# Side-chain substitutions in a minibinder against galactosyldiacylglycerol synthase

The target was a galactosyldiacylglycerol synthase from Betaproteobacteria, or possibly one domain of it, with the sequence: MITLKDKSTNRWLGQISYAQLKFLNDELLAEHKDDQDYKIDRDALDTLKARGADLHLAAILDKAMGDKEEIAFYWIKS

The starting design was a helical minibinder of 75 residues: SEEARRRAEYYRQQAEFYRNKYLELVAANGLAIDPHVAELEAELEAIDDDDEDDKFLAYLRMVKNYRRALKKAAQ

Predicted structure:
């Protein structure tokens, strides 16, 4: 399993599968500093949904985003 | 599983592709290898060949890192 955590607060965001991680990495551009880090804004999240993010992954990211304009998160093997 | 093997192989091929592009650019411009790239390559080498999920995760990280290093080197 893969655990997603908020980069700034280290809050637990949810767990995803390896297949969901592959989708996430396939669709997002590389970040500058850490290769397990991701940063998305609303446009990126909407794009992920339009390109077929499954409901579980989308729900985790929607909840993590809330009313914010962007989030930074990272993954760890769990 | 066969799905785990396929995921690892897909990213292995992607990593090889970007590695070759990166090394070509480094050589053409006389650059040093990015230390973070070297560190991740060493980490990958230490992973058991039978651990397909760990291989997948390592290759996924390598692809991101090669692409980042390519962008940096092209500036």
């Amino acid at each position: 399993m893969i655990t997603l955590k908020d980069k700034s607060t280290n809050r637990w965001l949810g767990q995803i599968s390896y297949a969901q991680l592959k989708f996430l990495n396939d669709e997002l551009l590389a970040e500058h500093k850490d290769d397990q880090d991701y940063k998305i804004d609303r446009d990126a999240l909407d794009t992920l949904k339009a390109r077929g993010a499954d409901l579980h992954l989308a729900a985790i990211l929607d909840k993590a985003m809330g009313d914010k304009e962007e989030i930074a998160f990272y993954w760890i093997k769990s | 599983s066969e799905e785990a093997r396929r995921r690892a192989e897909y990213y292995r091929q992607q990593a090889e592709f970007y590695r070759n592009k990166y090394l070509e650019l480094v050589a053409a411009n006389g650059l040093a290898i990015d230390p973070h790239v070297a560190e991740l390559e060493a980490e990958l080498e230490a992973i058991d060949d039978d651990d397909e999920d760990d291989k997948f995760l390592a290759y996924l990280r390598m692809v991101k890192n090669y692409r980042r290093a390519l962008k940096k080197a092209a500036q």

The site on the target comprised a helical face (Tyr18, Leu21, Lys22, Asn25 and Asp26), a loop running from Leu28 to Gln36, and the strand residues Ile2, Asp37, Tyr38, Trp75 and Lys77. All structures and effects on binding were computed rather than measured.

Each step made a substitution in the best design so far, termed the parent. The starting design could not be placed reliably on the target, so its contacts were undefined.

## Step 1: Arg7→Asp

Relative to the parent, Arg7→Asp did not appreciably alter the predicted association with the target. This charge reversal in the binder's first helix left the pose uncertain and was not retained.

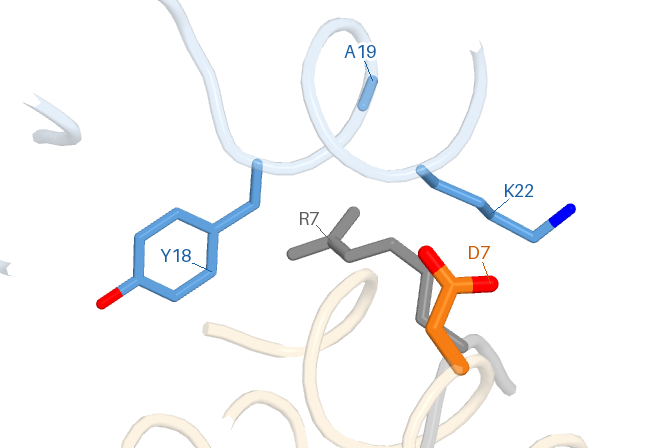
Arg7→Asp, with the old side chain in gray, the new one in orange, and target residues Tyr18, Ala19 and Lys22 in blue. The close-ups each come from a single predicted structure, whose polar contacts are dashed; the discussion ignores those that don't recur across predictions.

## Step 2: Arg68→Asn

The computed change in binding for Arg68→Asn was negligible. The shorter, neutral side chain, in the binder's third helix, hydrogen-bonded to the backbone of target His32, but this brought no evident advantage and the parent was kept.

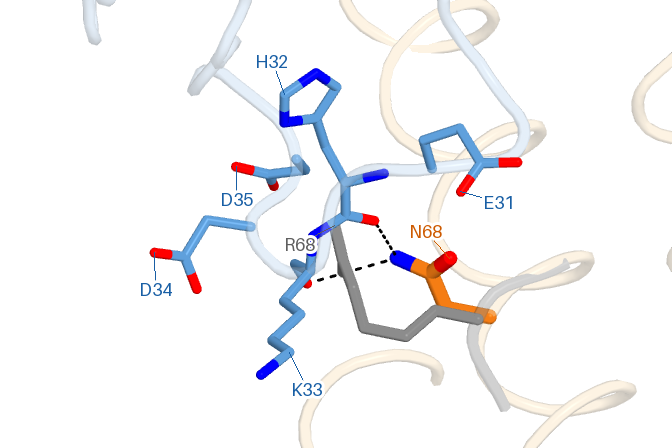
Arg68→Asn with target residues Glu31 to Asp35.

## Step 3: Leu60→Thr

The Leu60→Thr variant seemed, in the model, to bind less strongly than the parent and was discarded. Threonine is smaller, more polar and less suited to a helix than leucine, but neither design had a reliable pose to show what mattered at this third-helix position.

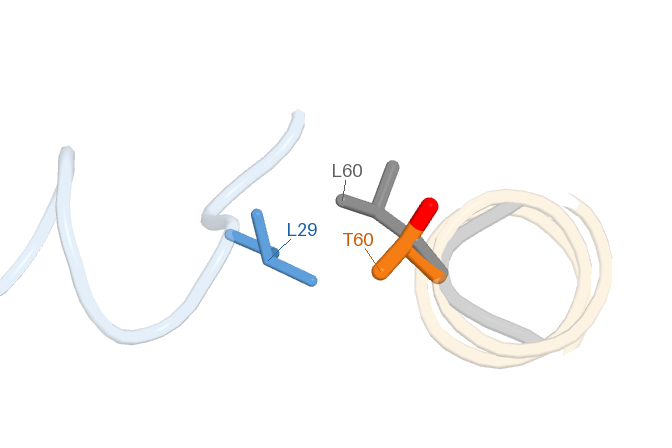
Leu60→Thr with target Leu29, the parent superimposed on the variant's pose.

## Step 4: Asp54→Arg

Compared with the parent, Asp54→Arg weakened the predicted association. A short acid in the third helix became a long base, but the placement remained uncertain and no contact explained the loss. Aspartate was kept.

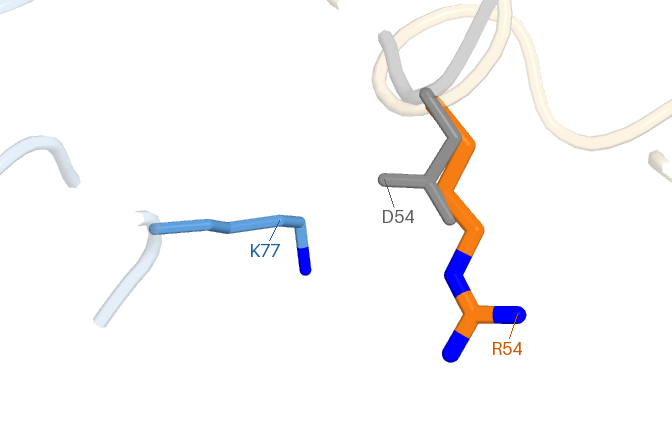
Asp54→Arg with target Lys77.

## Step 5: Asp53→Trp

For Asp53→Trp, the computed change in binding was a decrease. A bulky aromatic ring may have been a poor replacement for a small acid early in the third helix, although no dependable pose supported this reading. The variant was dropped.

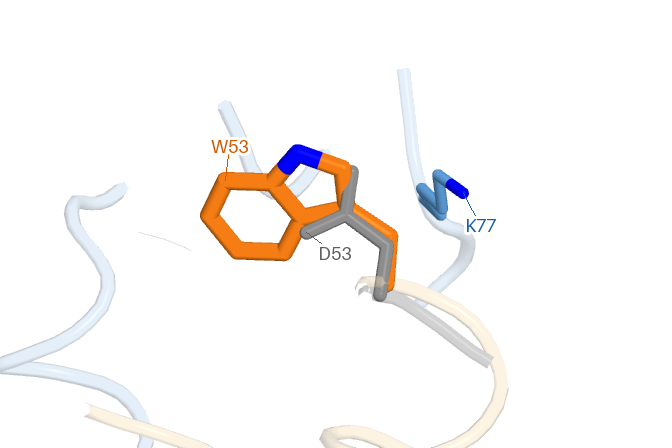
Asp53→Trp with target Lys77, the parent overlaid on the variant's pose.

## Step 6: Phe56→Tyr

As modelled, the Phe56→Tyr variant appeared to bind less strongly than the parent. It added only a hydroxyl to a third-helix ring, and with both poses unresolved the cause was unclear. The starting design remained the parent.

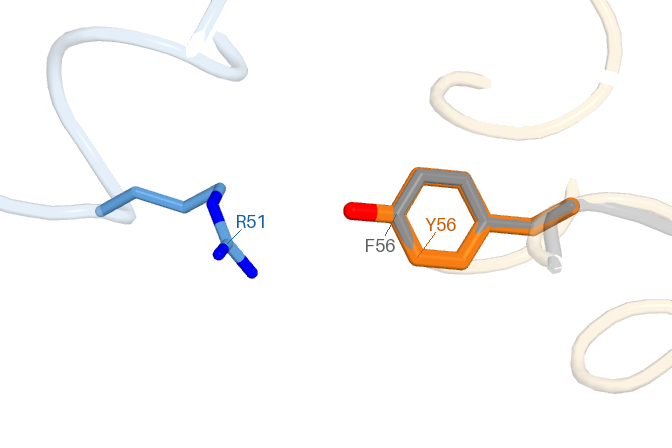
Phe56→Tyr with target Arg51, the parent superimposed on the variant's pose.

## Step 7: Lys64→Arg

Relative to the parent, Lys64→Arg greatly strengthened the predicted association. The binder now adopted a well-defined pose, in which Arg64 reached from the third helix to hydrogen-bond with the backbone of target Ala30, Asp35 and Asp37 and lay against target Asp35 and Tyr38.

Because both side chains are positive, the gain probably arose from geometry. Lysine ends in a compact amine, whereas the broad, flat guanidinium of arginine can bridge separate backbone carbonyls while resting against neighbouring residues. This variant became the parent.

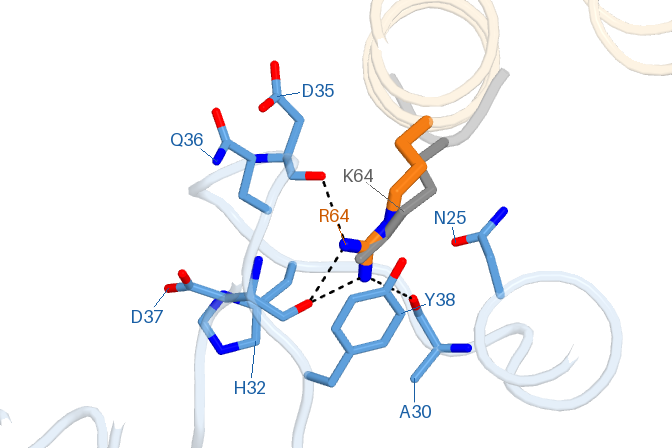
Lys64→Arg with target Asn25, Ala30, His32 and Asp35 to Tyr38.

## Step 8: Leu60→Asn

The computed effect of Leu60→Asn on binding was a large decrease. Leucine had rested against Leu21 and Asn25 of the target helix, whereas the variant could no longer be placed reliably. Together with the threonine result, this suggested a need for nonpolar bulk, and leucine was kept.

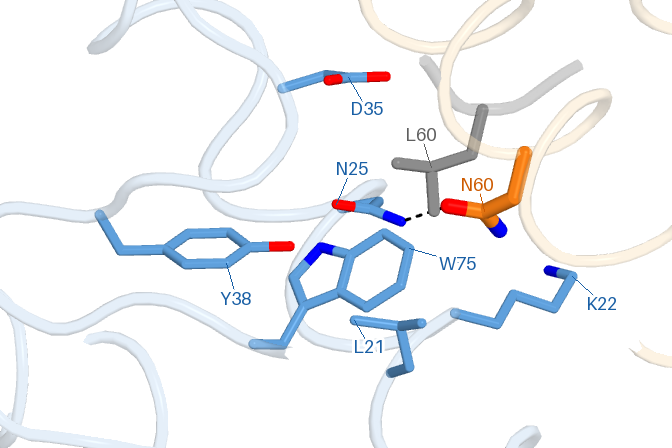
Leu60→Asn with target Leu21, Lys22, Asn25, Asp35, Tyr38 and Trp75.

## Step 9: Lys71→Arg

The Lys71→Arg variant was predicted to bind about as strongly as the parent. Lysine, late in the third helix, had made no persistent contact, while arginine lay against target Glu31 and formed a salt bridge with it. Such a pair may contribute little at the edge of an interface, where water competes for both charges. It was not carried forward.

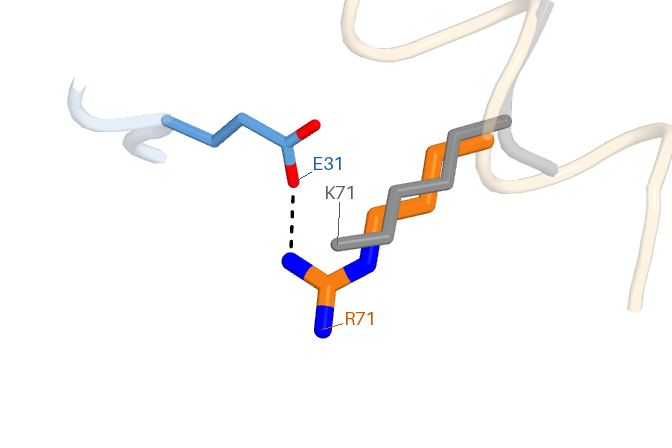
Lys71→Arg with target Glu31.

## Step 10: Arg67→His

Against the parent, Arg67→His weakened the modelled association and was rejected. Either residue at this third-helix position only grazed target Leu29. Elsewhere, binder Arg64 gained a hydrogen bond to target Asn25, contact with His32 and a salt bridge with Asp37, while binder Asn65 lost its hydrogen bond and packing with target Asp35. The cost may therefore have been indirect, with the new contacts failing to compensate.

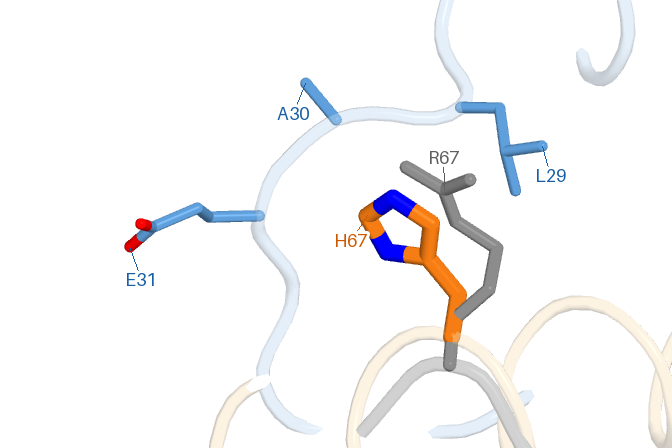
Arg67→His with target Leu29, Ala30 and Glu31.

## Step 11: Asp53→Leu

The predicted change in binding for Asp53→Leu was a steep decrease. Aspartate had lain against target Tyr18, and although leucine might seem a natural partner for that ring, the pose became uncertain. Since tryptophan had also been unfavourable, small size or negative charge probably mattered, perhaps by stabilising the start of the binder's third helix. Aspartate stayed.

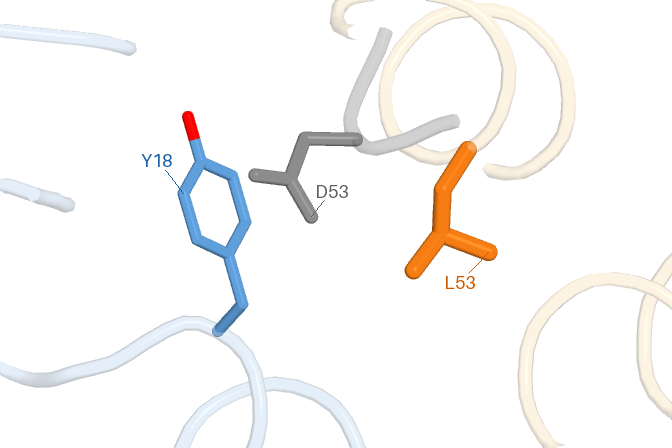
Asp53→Leu with target Tyr18, the variant superimposed on the parent's pose.

## Step 12: Arg68→Gln

In the model, the Arg68→Gln variant seemed to bind far less strongly than the parent and was discarded. Glutamine preserved the hydrogen bonds to the backbone of target His32 and Lys33 and added packing against Lys33, while binder Asn65 lost its packing with target Asp35.

These modest differences did not explain so large a loss. Removing a positive charge beside the acid-rich target loop was one possible cause. Neutral asparagine had been tolerated in step 2, but that parent had no defined pose to disturb.

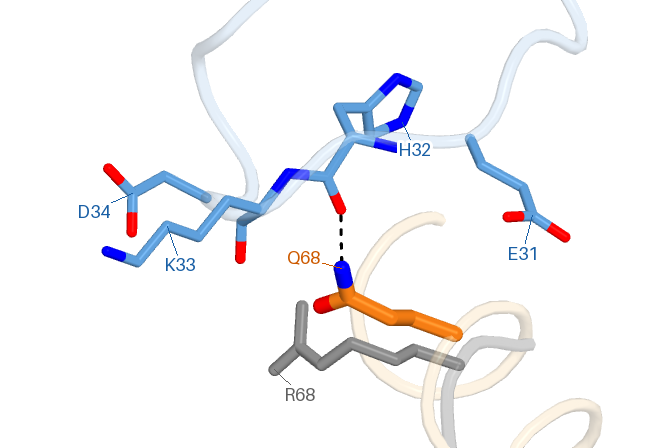
Arg68→Gln with target residues Glu31 to Asp34.

## Step 13: Leu57→Glu

Relative to the parent, Leu57→Glu greatly weakened the predicted association. This third-helix leucine had nestled among target Ile2, Tyr18, Trp75 and Lys77, and with glutamate no reliable pose remained. Burying a carboxylate in this largely nonpolar patch was probably costly despite the nearby lysine. The parent was unchanged.

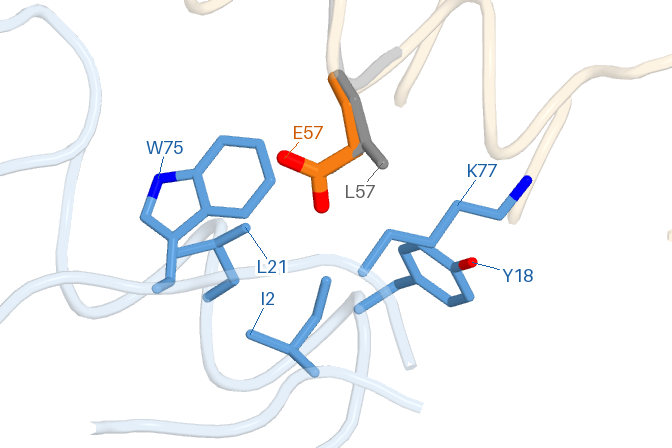
Leu57→Glu with target Ile2, Tyr18, Leu21, Trp75 and Lys77, the variant overlaid on the parent's pose.

## Step 14: Leu57→Val

For Leu57→Val, the computed change in binding was a large decrease. The pose again became uncertain, suggesting that hydrophobicity alone was insufficient. Valine is shorter and β-branched, so it may have failed to reach the same patch or unsettled the helix. Leucine was retained.

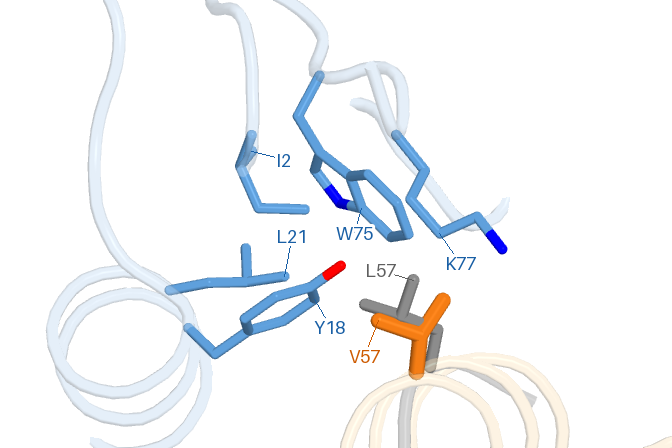
Leu57→Val with target Ile2, Tyr18, Leu21, Trp75 and Lys77.

## Step 15: Arg68→Lys

The Arg68→Lys variant appeared, by prediction, to bind about as strongly as the parent. Lysine kept the hydrogen bond to the backbone of target Lys33 but not that to His32, against which binder Arg64 now packed. The contrast with glutamine supported the inference that charge mattered more here than the exact hydrogen bonds. The substitution was not adopted.

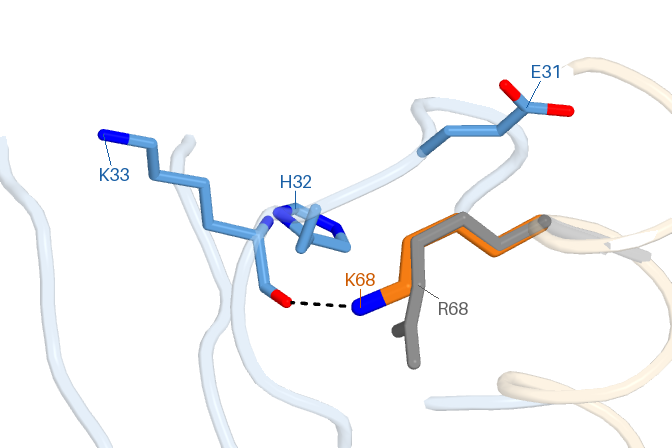
Arg68→Lys with target Glu31, His32 and Lys33.

## Step 16: Tyr11→Asn

Compared with the parent, Tyr11→Asn strengthened the predicted association. Tyrosine, in the first helix, had lain against target Lys22 and hydrogen-bonded to Asn25 and Asp26. Asparagine kept the packing and instead hydrogen-bonded to Lys22 itself.

Binder Gln14 also gained a hydrogen bond to target Lys22, although binder Arg7 lost contact with it. In the second helix, binder His36 now met target Lys33 and bonded to its backbone. The smaller residue may have let neighbouring polar groups settle more favourably. This variant became the parent.

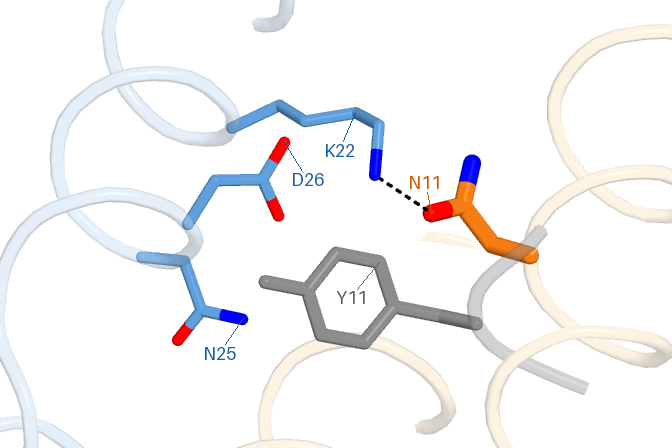
Tyr11→Asn with target Lys22, Asn25 and Asp26.

## Step 17: Val63→Thr

The computed change in binding for Val63→Thr was negligible. These similarly shaped residues in the third helix each only brushed target Asn25. Binder Gln14 gained a hydrogen bond to target Asp26, while binder His36 and Arg64 lost theirs to the backbone of target Lys33 and Leu28, respectively. Valine was kept.

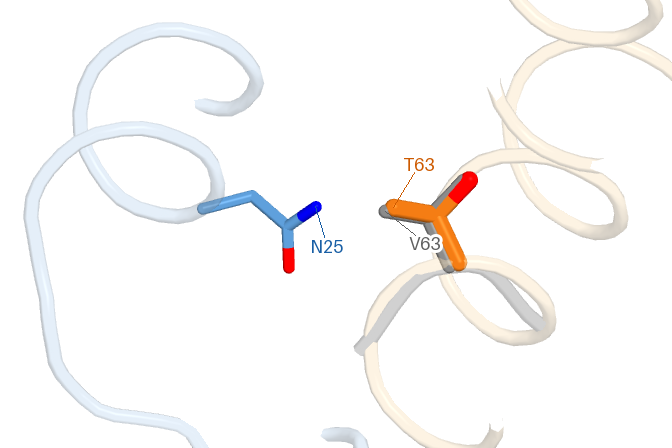
Val63→Thr with target Asn25.

## The final design

The best design carried Tyr11→Asn/Lys64→Arg, had a confidently modelled interface and was predicted to bind far more strongly than the starting design. Its sequence was: SEEARRRAEYNRQQAEFYRNKYLELVAANGLAIDPHVAELEAELEAIDDDDEDDKFLAYLRMVRNYRRALKKAAQ

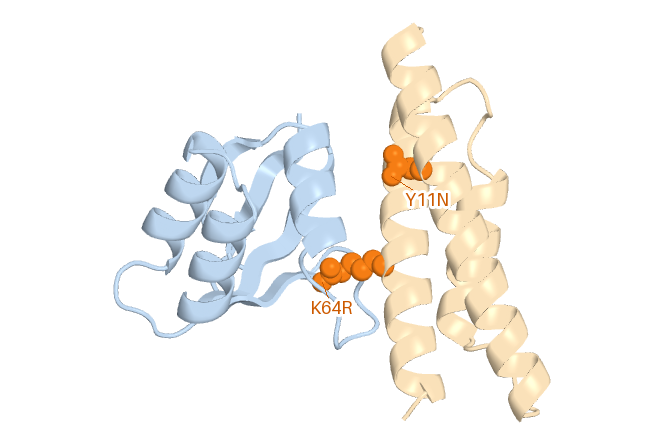
The final complex, with the target in pale blue, the binder in pale orange and the Tyr11→Asn/Lys64→Arg side chains as orange spheres.

## What the predictions favoured

The binder's third helix carried most of the interface. Facing the target loop, the predictions favoured arginine at position 64, which in the final model bonded to the backbone of target Leu28, Asp35 and Asp37. They also favoured a positive residue at 68 and arginine over histidine at 67, where it ultimately bonded to the backbone of target Asn25 and Asp26. Binder His36, Arg61 and Asn65 engaged target Asp35 but were never varied.

Against the target's helix and strands, the preference was for leucine at binder positions 57 and 60, phenylalanine over tyrosine at 56, and aspartate at 53 and 54, the latter forming a salt bridge with target Lys77. In the first helix, asparagine at 11 was preferred to tyrosine beside target Lys22.

The changes to avoid were shortening either leucine or making it polar, placing a large hydrophobic residue at 53, reversing the charge at 54 and neutralising 68 once the pose was established. An added salt bridge at 71 or hydroxyl at 63 brought no predicted benefit.